# Nanobody variants against a bacterial peroxiredoxin

Target, bacterial peroxiredoxin: MSELKVHDRAPDFELIGHDGETYRLADYRGQPVVIMFYPMDFSAVCSEEHACMLDAMSQFNRLEAQVFGISVDHKAAHAAFVKQKGLTYPLLADFHPKGAVGRLYGVYLEDKGFHARWTFVIDPEGRVSYIQKNQISEVPEIDDLVEAVKESL

Starting nanobody binder, numbered sequentially along the chain: QVQLVESGGGVVQTGDSLMLSCTVSGHTSNVVRVGWFRQTPRKQREFVAAINVFSGSTIYGNSVKGRFTVSRDNAKNMVYLRMNSLKPEDTAVYFCAVAEMLNPFADLERRYDYWGQGTQVTVSS

Predicted structure:
Amino acid sequence: MSELKVHDRAPDFELIGHDGETYRLADYRGQPVVIMFYPMDFSAVCSEEHACMLDAMSQFNRLEAQVFGISVDHKAAHAAFVKQKGLTYPLLADFHPKGAVGRLYGVYLEDKGFHARWTFVIDPEGRVSYIQKNQISEVPEIDDLVEAVKESL
Amino acid sequence: QVQLVESGGGVVQTGDSLMLSCTVSGHTSNVVRVGWFRQTPRKQREFVAAINVFSGSTIYGNSVKGRFTVSRDNAKNMVYLRMNSLKPEDTAVYFCAVAEMLNPFADLERRYDYWGQGTQVTVSS
Repeated sequence: MSELKVHDRAPDFELIGHDGETYRLADYRGQPVVIMFYPMDFSAVCSEEHACMLDAMSQFNRLEAQVFGISVDHKAAHAAFVKQKGLTYPLLADFHPKGAVGRLYGVYLEDKGFHARWTFVIDPEGRVSYIQKNQISEVPEIDDLVEAVKESL
Repeated sequence: QVQLVESGGGVVQTGDSLMLSCTVSGHTSNVVRVGWFRQTPRKQREFVAAINVFSGSTIYGNSVKGRFTVSRDNAKNMVYLRMNSLKPEDTAVYFCAVAEMLNPFADLERRYDYWGQGTQVTVSS
């Protein structure tokens, strides 16, 4: 299995978001992208992770950085989670084929049936510039993501 | 909920300038982009201009580029559209709209979450 590395071209994808819209990574050339893979909606750690990301959204918006959350949940679960938490970024459904995008990024855990908690920063040219690999029980370090976005510019 | 009120519309002559204002109120902390669109009776709504209120970055429709300028005053929660070198073809109802999420599709109506009531601009020959 090859592992995605810094400087690799980020695998393209097309996923349905919580809002029913289609999101394609290739549409975001010219701006940085933050892709936050996480296990599932509504769990305690995932809820804390999204709250921390939400608090940082003014910084990402100022940097013109697009944030996505990606889990294996169906778009209906994402919609309920976005509403419950007041999230201001799209949650994308890696639901069918299950974990297909997570497999391209090397984050789908076959023995668990959901994604690892890894976050990728993609530079404006579509290459991976930073990878934060967290344990399942570990909330991401958002300040490091903000700095990584600045460095990708 | 976000509320939008446009103002500054009116009747002007070809070649004149006019400035429209969009006052944004309510839960303004989530506002990321303010866009301007215009509507004539027989055409679909046309994208005019947009501004990211965090970065100040602007986007213009091809028909207005070089003539119109969008700007912001975050302290007043206002966004402006300065329209120079007006033509009869600029006659329309002008709407401002708010998006609460960043996206690259500033010209797509469905990416905007709240809309104003519109203000009429009429450019006489």

All structures and effects on binding described here are computed predictions, not laboratory measurements.

1. Binder Val32 in CDR1 touches target Asn61; in CDR2, Phe54 lies against target Ser58, Asn61 and Arg62, while Ser55 hydrogen-bonds to target Glu64 and Ser57 grazes it. Is the Val32Ser, Phe54Tyr, Ser55Asp, Ser57Thr variant a poorer binder than the parent sequence, the best design so far? Prediction: Yes, far poorer, so the parent stays. No reliable complex emerges. Asp55 may repel target Glu64, but no edit is tested alone.

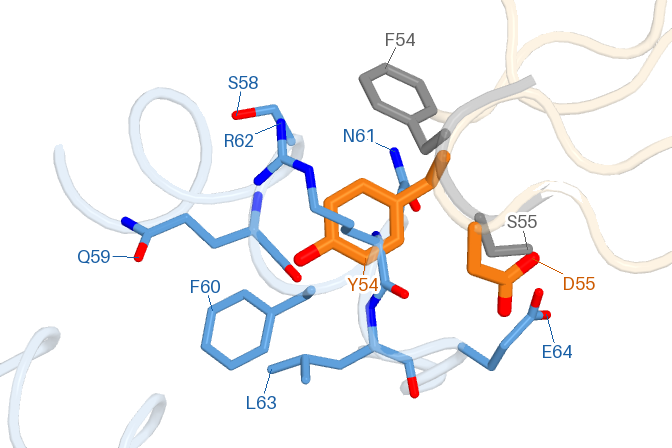
Phe54Tyr and Ser55Asp overlaid on the parent's pose near target Asn61, Arg62 and Glu64, with old side chains gray, new ones orange and target residues blue. Each close-up shows one of several predicted models, with close polar atoms joined by dashes; the text counts only contacts that most of the models share.

2. Binder Asn52 hydrogen-bonds to target Glu64 and the Asn61 backbone, residues also met by binder Ser57 and Val32 respectively. In CDR3, Arg111 contacts target Glu21 and Tyr23. Does the Val32Leu, Asn52Thr, Ser57Arg, Arg111His variant bind less or more avidly? Prediction: Far less avidly, and it is dropped. Its placement is uncertain, but threonine may be unable to reproduce asparagine's two hydrogen bonds.

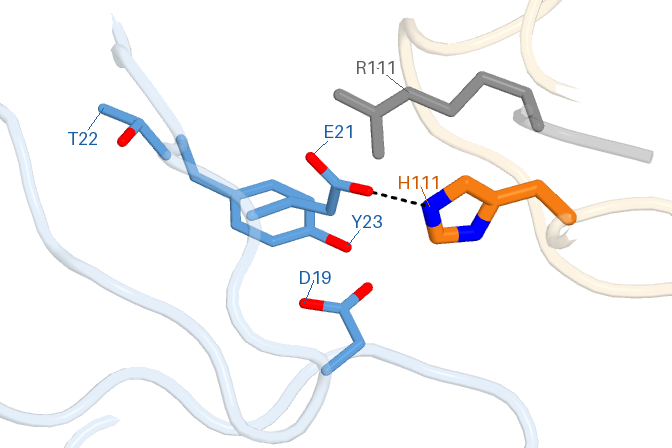
Arg111His near target Glu21 and Tyr23.

3. Binder Asn103 in CDR3 only brushes target Gln66. Would Asn103Val make the binder better? Prediction: Probably, yes, by a wide margin, and this variant becomes the parent sequence. Valine lightly touches target Tyr28, Gln31 and Gln66. Binder Leu102, Pro104 and Phe105 gain contacts with target Gln66, Asp27 and Gly30 respectively, while binder Ser55 and Met101 lose some. The branched, nonpolar side chain may help by shaping the loop.

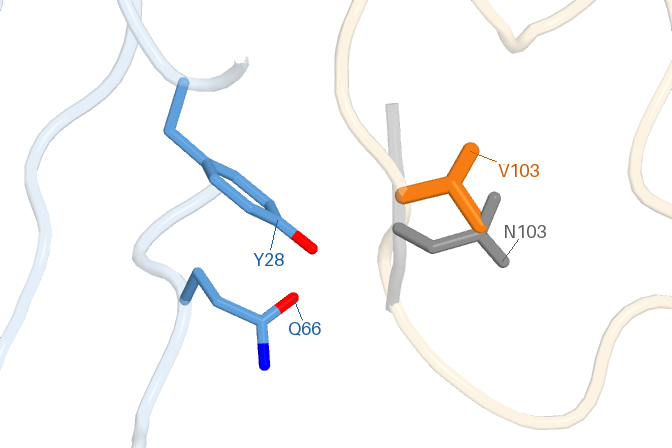
Asn103Val near target Tyr28 and Gln66.

4. In the binder's CDR3, Glu100 has no lasting contact and Pro104 rests on target Asp27 and Tyr28. Do Glu100Ser and Pro104Lys leave binding unchanged? Prediction: No, binding goes up, and both are kept. Ser100 grazes target Thr88. Lys104 retains proline's contacts and adds a backbone hydrogen bond to target Tyr28 and a hydrogen bond to target Gln31. Those bonds may help, as may a more positive loop near acidic target residues.

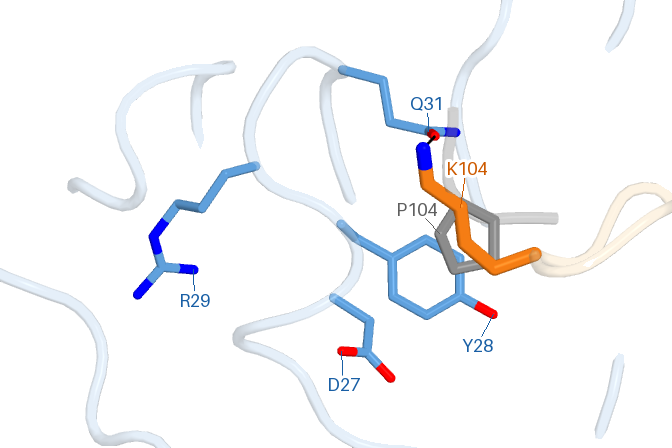
Pro104Lys near target Asp27, Tyr28 and Gln31.

5. Binder Asn52 hydrogen-bonds to target Asn61 and Glu64, and binder Lys104 to target Tyr28 and Gln31. Is the Asn52Arg, Lys104Ile variant a poorer binder? Prediction: Yes, much poorer, and neither edit is kept. No dependable pose is found. Arginine may be too long for the space asparagine occupies, though isoleucine could contribute.

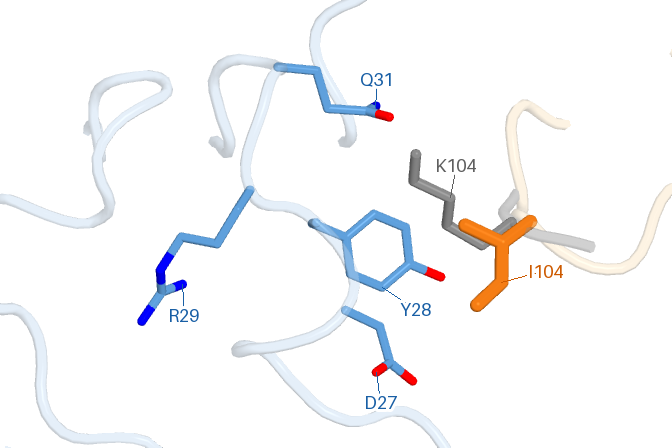
Lys104Ile near target Asp27, Tyr28 and Gln31.

6. Binder Arg33 in CDR1 lacks a steady partner, Ser100 grazes target Thr88, Met101 covers target His18, Thr88, Tyr89 and Pro90, and Lys104 bonds to target Tyr28 and Gln31. Does the Arg33Gln, Ser100Gln, Met101Phe, Lys104Pro variant bind less or more avidly? Prediction: Less avidly, so the parent stands. Phe101 keeps methionine's partners, but Pro104, which cannot donate hydrogen bonds, loses both of lysine's. Binder Leu102 also loses a backbone bond to target Gln66, suggesting a less well seated loop.

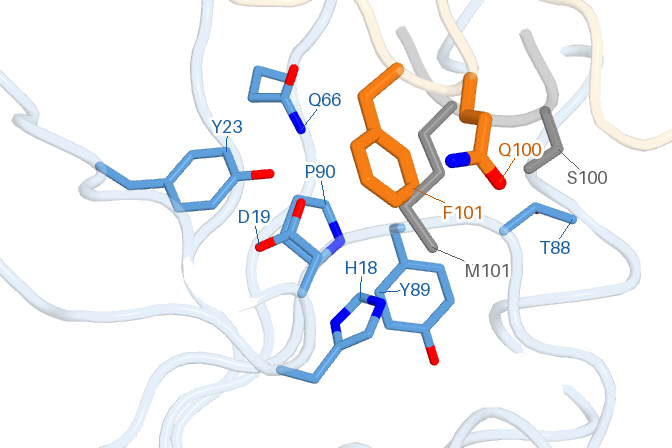
Met101Phe and Ser100Gln near target His18, Thr88, Tyr89 and Pro90.

7. Binder Phe54 meets target Ser58, Asn61 and Arg62, and Val103 now sits against target Tyr23 and Pro90. Would Phe54Tyr with Val103Asn improve the binder? Prediction: Probably not; it looks far worse and is discarded. Tyr54 keeps the same partners, but Asn103 merely brushes target Gln66, and binder Lys104 loses both hydrogen bonds. Given valine's solo gain earlier, its removal is the likelier cause.

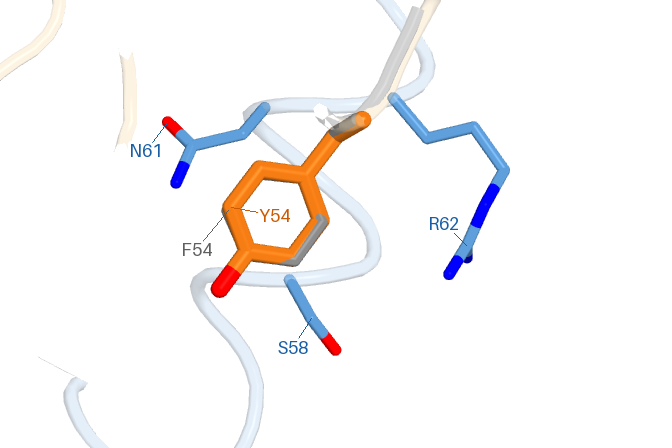
Phe54Tyr near target Ser58, Asn61 and Arg62.

8. Binder Ser100 grazes target Thr88, Lys104 bonds to target Tyr28 and Gln31, Phe105 leans on target Asp27, and Arg111 forms a salt bridge with target Glu21. Do Ser100Asn, Lys104Leu, Phe105Tyr and Arg111Thr leave binding unchanged? Prediction: No, binding goes down, and the parent remains. Asn100 and Tyr105 make only light contact, Leu104 packs without hydrogen bonds, and Thr111 loses the bridge. The missing polar interactions plausibly explain the decline.

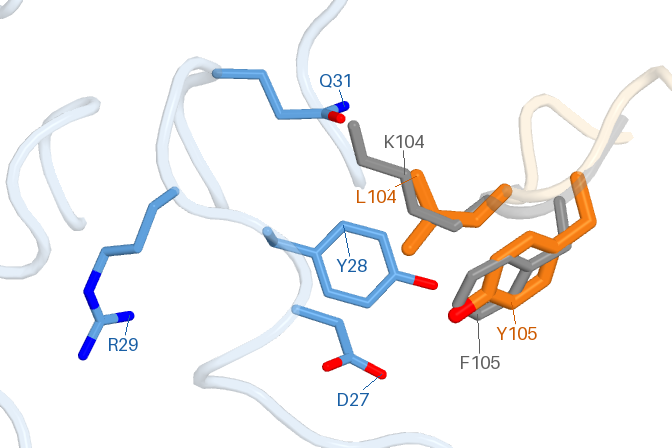
Lys104Leu and Phe105Tyr near target Asp27, Tyr28 and Gln31.

9. Binder Ser57 and Ser100 just reach target Glu64 and Thr88 respectively. Is the Ser57Arg, Ser100Trp variant a poorer binder than the parent sequence? Prediction: No, a roughly equivalent one, and it is not adopted. Trp100 still hardly touches the target, while Arg57 gains a salt bridge to target Glu64. That bridge may only repay the cost of stripping water from the charges.

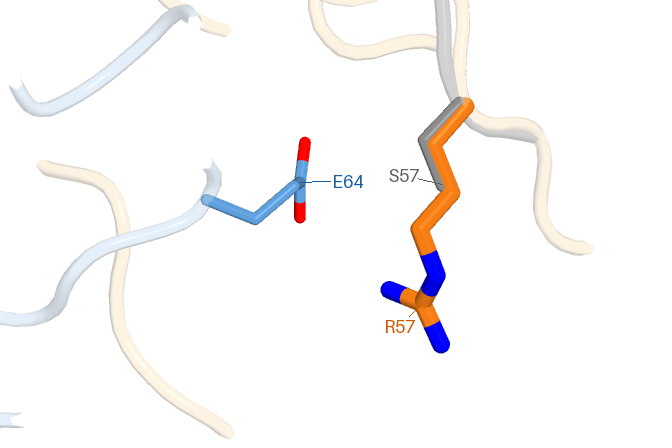
Ser57Arg near target Glu64.

10. In the binder's CDR1, Ser29 has no regular partner and Asn30 skims target Gly86 and Thr88. Binder Phe54 meets target Ser58, Asn61 and Arg62, and Ser57 grazes target Glu64. Does the Ser29Lys, Asn30Tyr, Phe54Tyr, Ser57Asn variant bind less or more avidly? Prediction: More avidly, and all four edits carry forward. Tyr30 and Asn57 turn light touches into packing, Tyr54 keeps its partners, and Lys29 brushes target Leu54 and Thr88. Fuller surface coverage may be responsible, though no single edit can be credited.

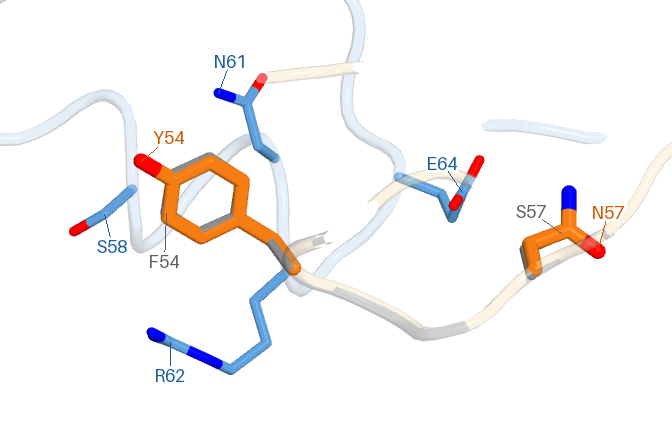
Phe54Tyr and Ser57Asn near target Ser58, Asn61, Arg62 and Glu64.

11. Binder Lys104 lies on target Asp27 and Tyr28, now with only its backbone bond to Tyr28, and binder Arg111 pairs with target Glu21. Would Lys104Tyr with Arg111Leu make the binder better? Prediction: Probably not; it looks much worse and is set aside. Both new residues touch the same partners, but the hydrogen bond and salt bridge vanish, and binder Val103 and Phe105 each lose a contact. Packing alone seems a poor substitute here.

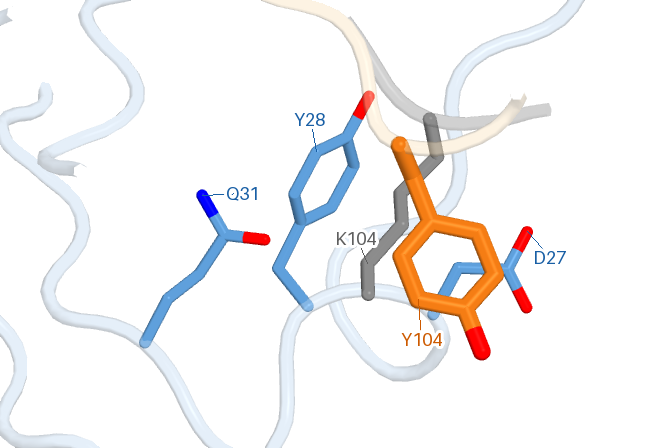
Lys104Tyr near target Asp27, Tyr28 and Gln31.

12. Binder Tyr30 covers target Gly86 and Thr88, Asn52 and Asn57 both engage target Glu64, and Val103 meets target Tyr23 and Pro90. Do Tyr30Gln, Asn52Ser, Asn57Tyr and Val103Pro leave binding unchanged? Prediction: No, binding falls sharply, so the parent stays. The complex is too uncertain to assign contacts. Serine may be too short for Asn52's bonds, and proline may distort CDR3.

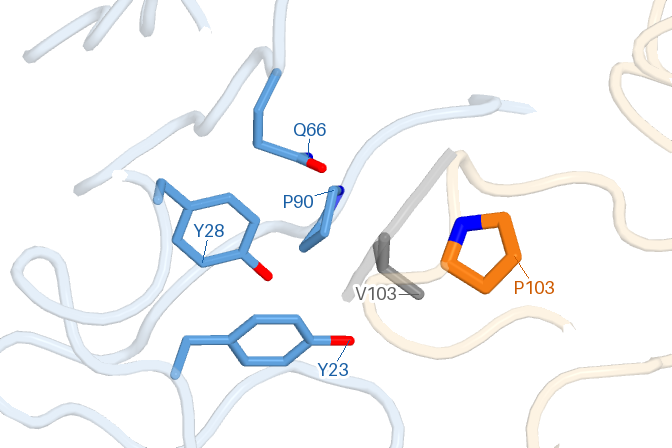
Val103Pro near target Tyr23 and Pro90.

13. Binder Asn52 bonds to target Asn61 and Glu64, and Met101 covers the patch around target Tyr89. Binder Leu102 and Lys104 make backbone bonds to target Gln66 and Tyr28 respectively. Is the Asn52Trp, Met101Phe, Leu102Ser, Lys104Tyr variant a poorer binder? Prediction: Yes, far poorer, and it is dropped. No trustworthy pose shows why, although bulky tryptophan may crowd position 52.

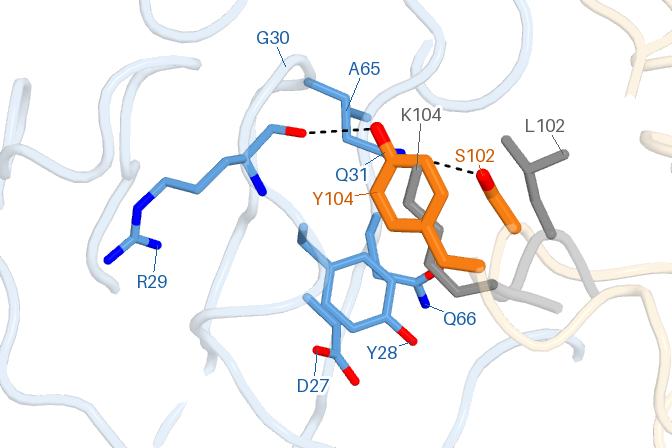
Lys104Tyr and Leu102Ser near target Asp27, Tyr28 and Gln66.

14. Binder Val32 touches target Asn61, Asn57 touches target Glu64, Asn52 bonds to both, and Ser100 grazes target Thr88. Does the Val32Ala, Asn52Leu, Asn57Gly, Ser100Gly variant bind less or more avidly? Prediction: Much less avidly, and nothing is kept. Its position on the target is unresolved. Leucine resembles asparagine in size but lacks its hydrogen-bonding amide, and the glycines may loosen the loops.

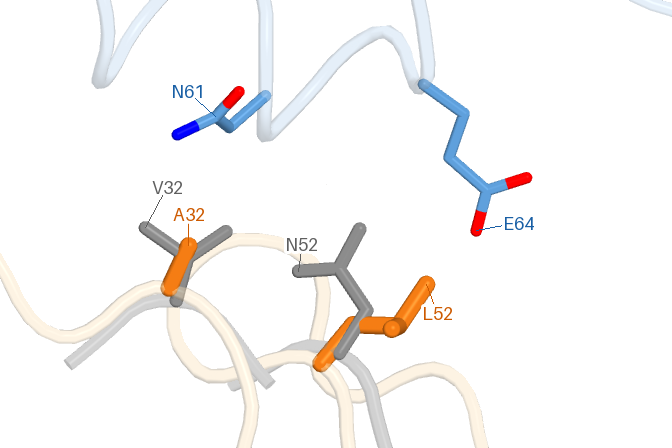
Asn52Leu and Val32Ala near target Asn61 and Glu64.

15. Binder Val32 contacts target Asn61, while Ser55 nestles against target Arg62 and hydrogen-bonds to target Glu64. Would Val32Thr with Ser55Tyr improve the binder? Prediction: Probably not; it looks far worse, leaving the parent in place. The variant cannot be placed reliably. Tyrosine may not fit where serine does, or position 32 may need valine.

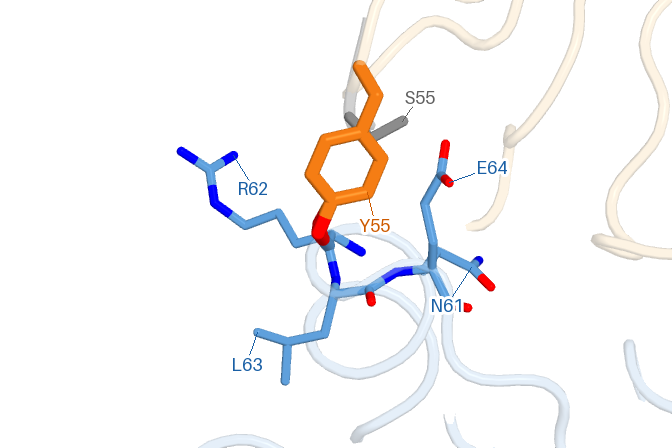
Ser55Tyr near target Arg62 and Glu64.

16. Binder Val103 rests against target Tyr23 and Pro90. Does Val103Pro alone leave binding unchanged? Prediction: No, binding drops steeply, and valine stays. Pro103 only brushes target Gln66, and binder Leu102 and Lys104 lose their backbone bonds to target Gln66 and Tyr28. Proline's ring probably forces the loop out of alignment.

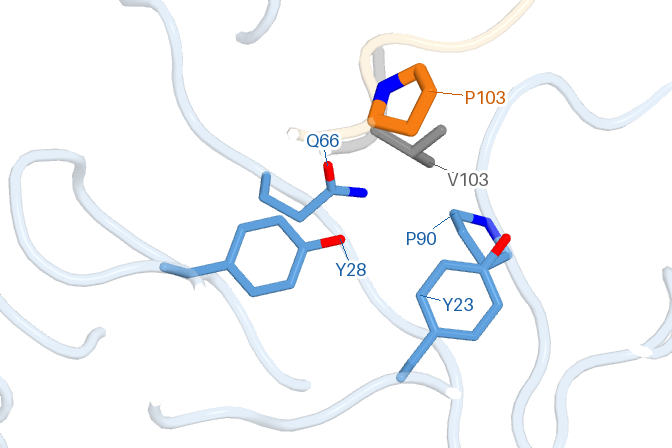
Val103Pro near target Tyr23, Tyr28, Gln66 and Pro90.

The best design is variant 10, predicted to bind far better than the start. It carries Ser29Lys, Asn30Tyr, Phe54Tyr, Ser57Asn, Glu100Ser, Asn103Val and Pro104Lys.

Final sequence: QVQLVESGGGVVQTGDSLMLSCTVSGHTKYVVRVGWFRQTPRKQREFVAAINVYSGNTIYGNSVKGRFTVSRDNAKNMVYLRMNSLKPEDTAVYFCAVASMLVKFADLERRYDYWGQGTQVTVSS

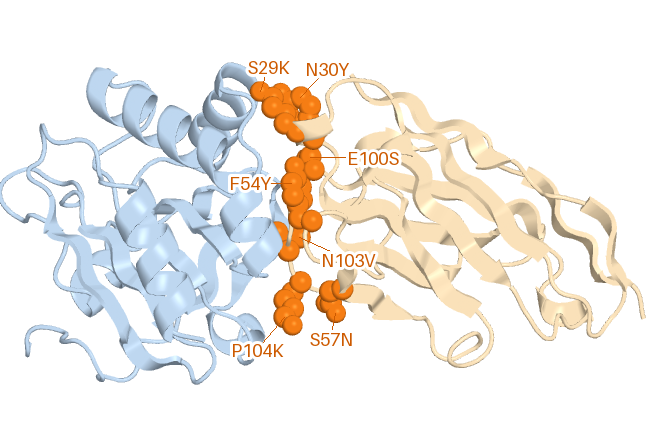
The final complex, with the target pale blue, the binder pale orange and side chains that differ from the start as orange spheres.

The predictions favor a binder whose CDR3 combines nonpolar packing with backbone hydrogen bonds. Val103, against target Tyr23 and Pro90, has the clearest support. Around it, Met101 covers target His18 and Thr88 to Pro90, Leu102 and Lys104 bond to target Gln66 and Tyr28, and positively charged Arg110 and Arg111 pair with target Glu21. Elsewhere on the binder, they favor small polar Asn52 and Ser55 at target Glu64, compact Val32 at target Asn61, and aromatic rings at positions 30 and 54. They disfavor proline or asparagine at 103. Every variant replacing binder Val32, Asn52, Ser55, Lys104 or Arg111 is also predicted to bind worse, although those edits always come with others.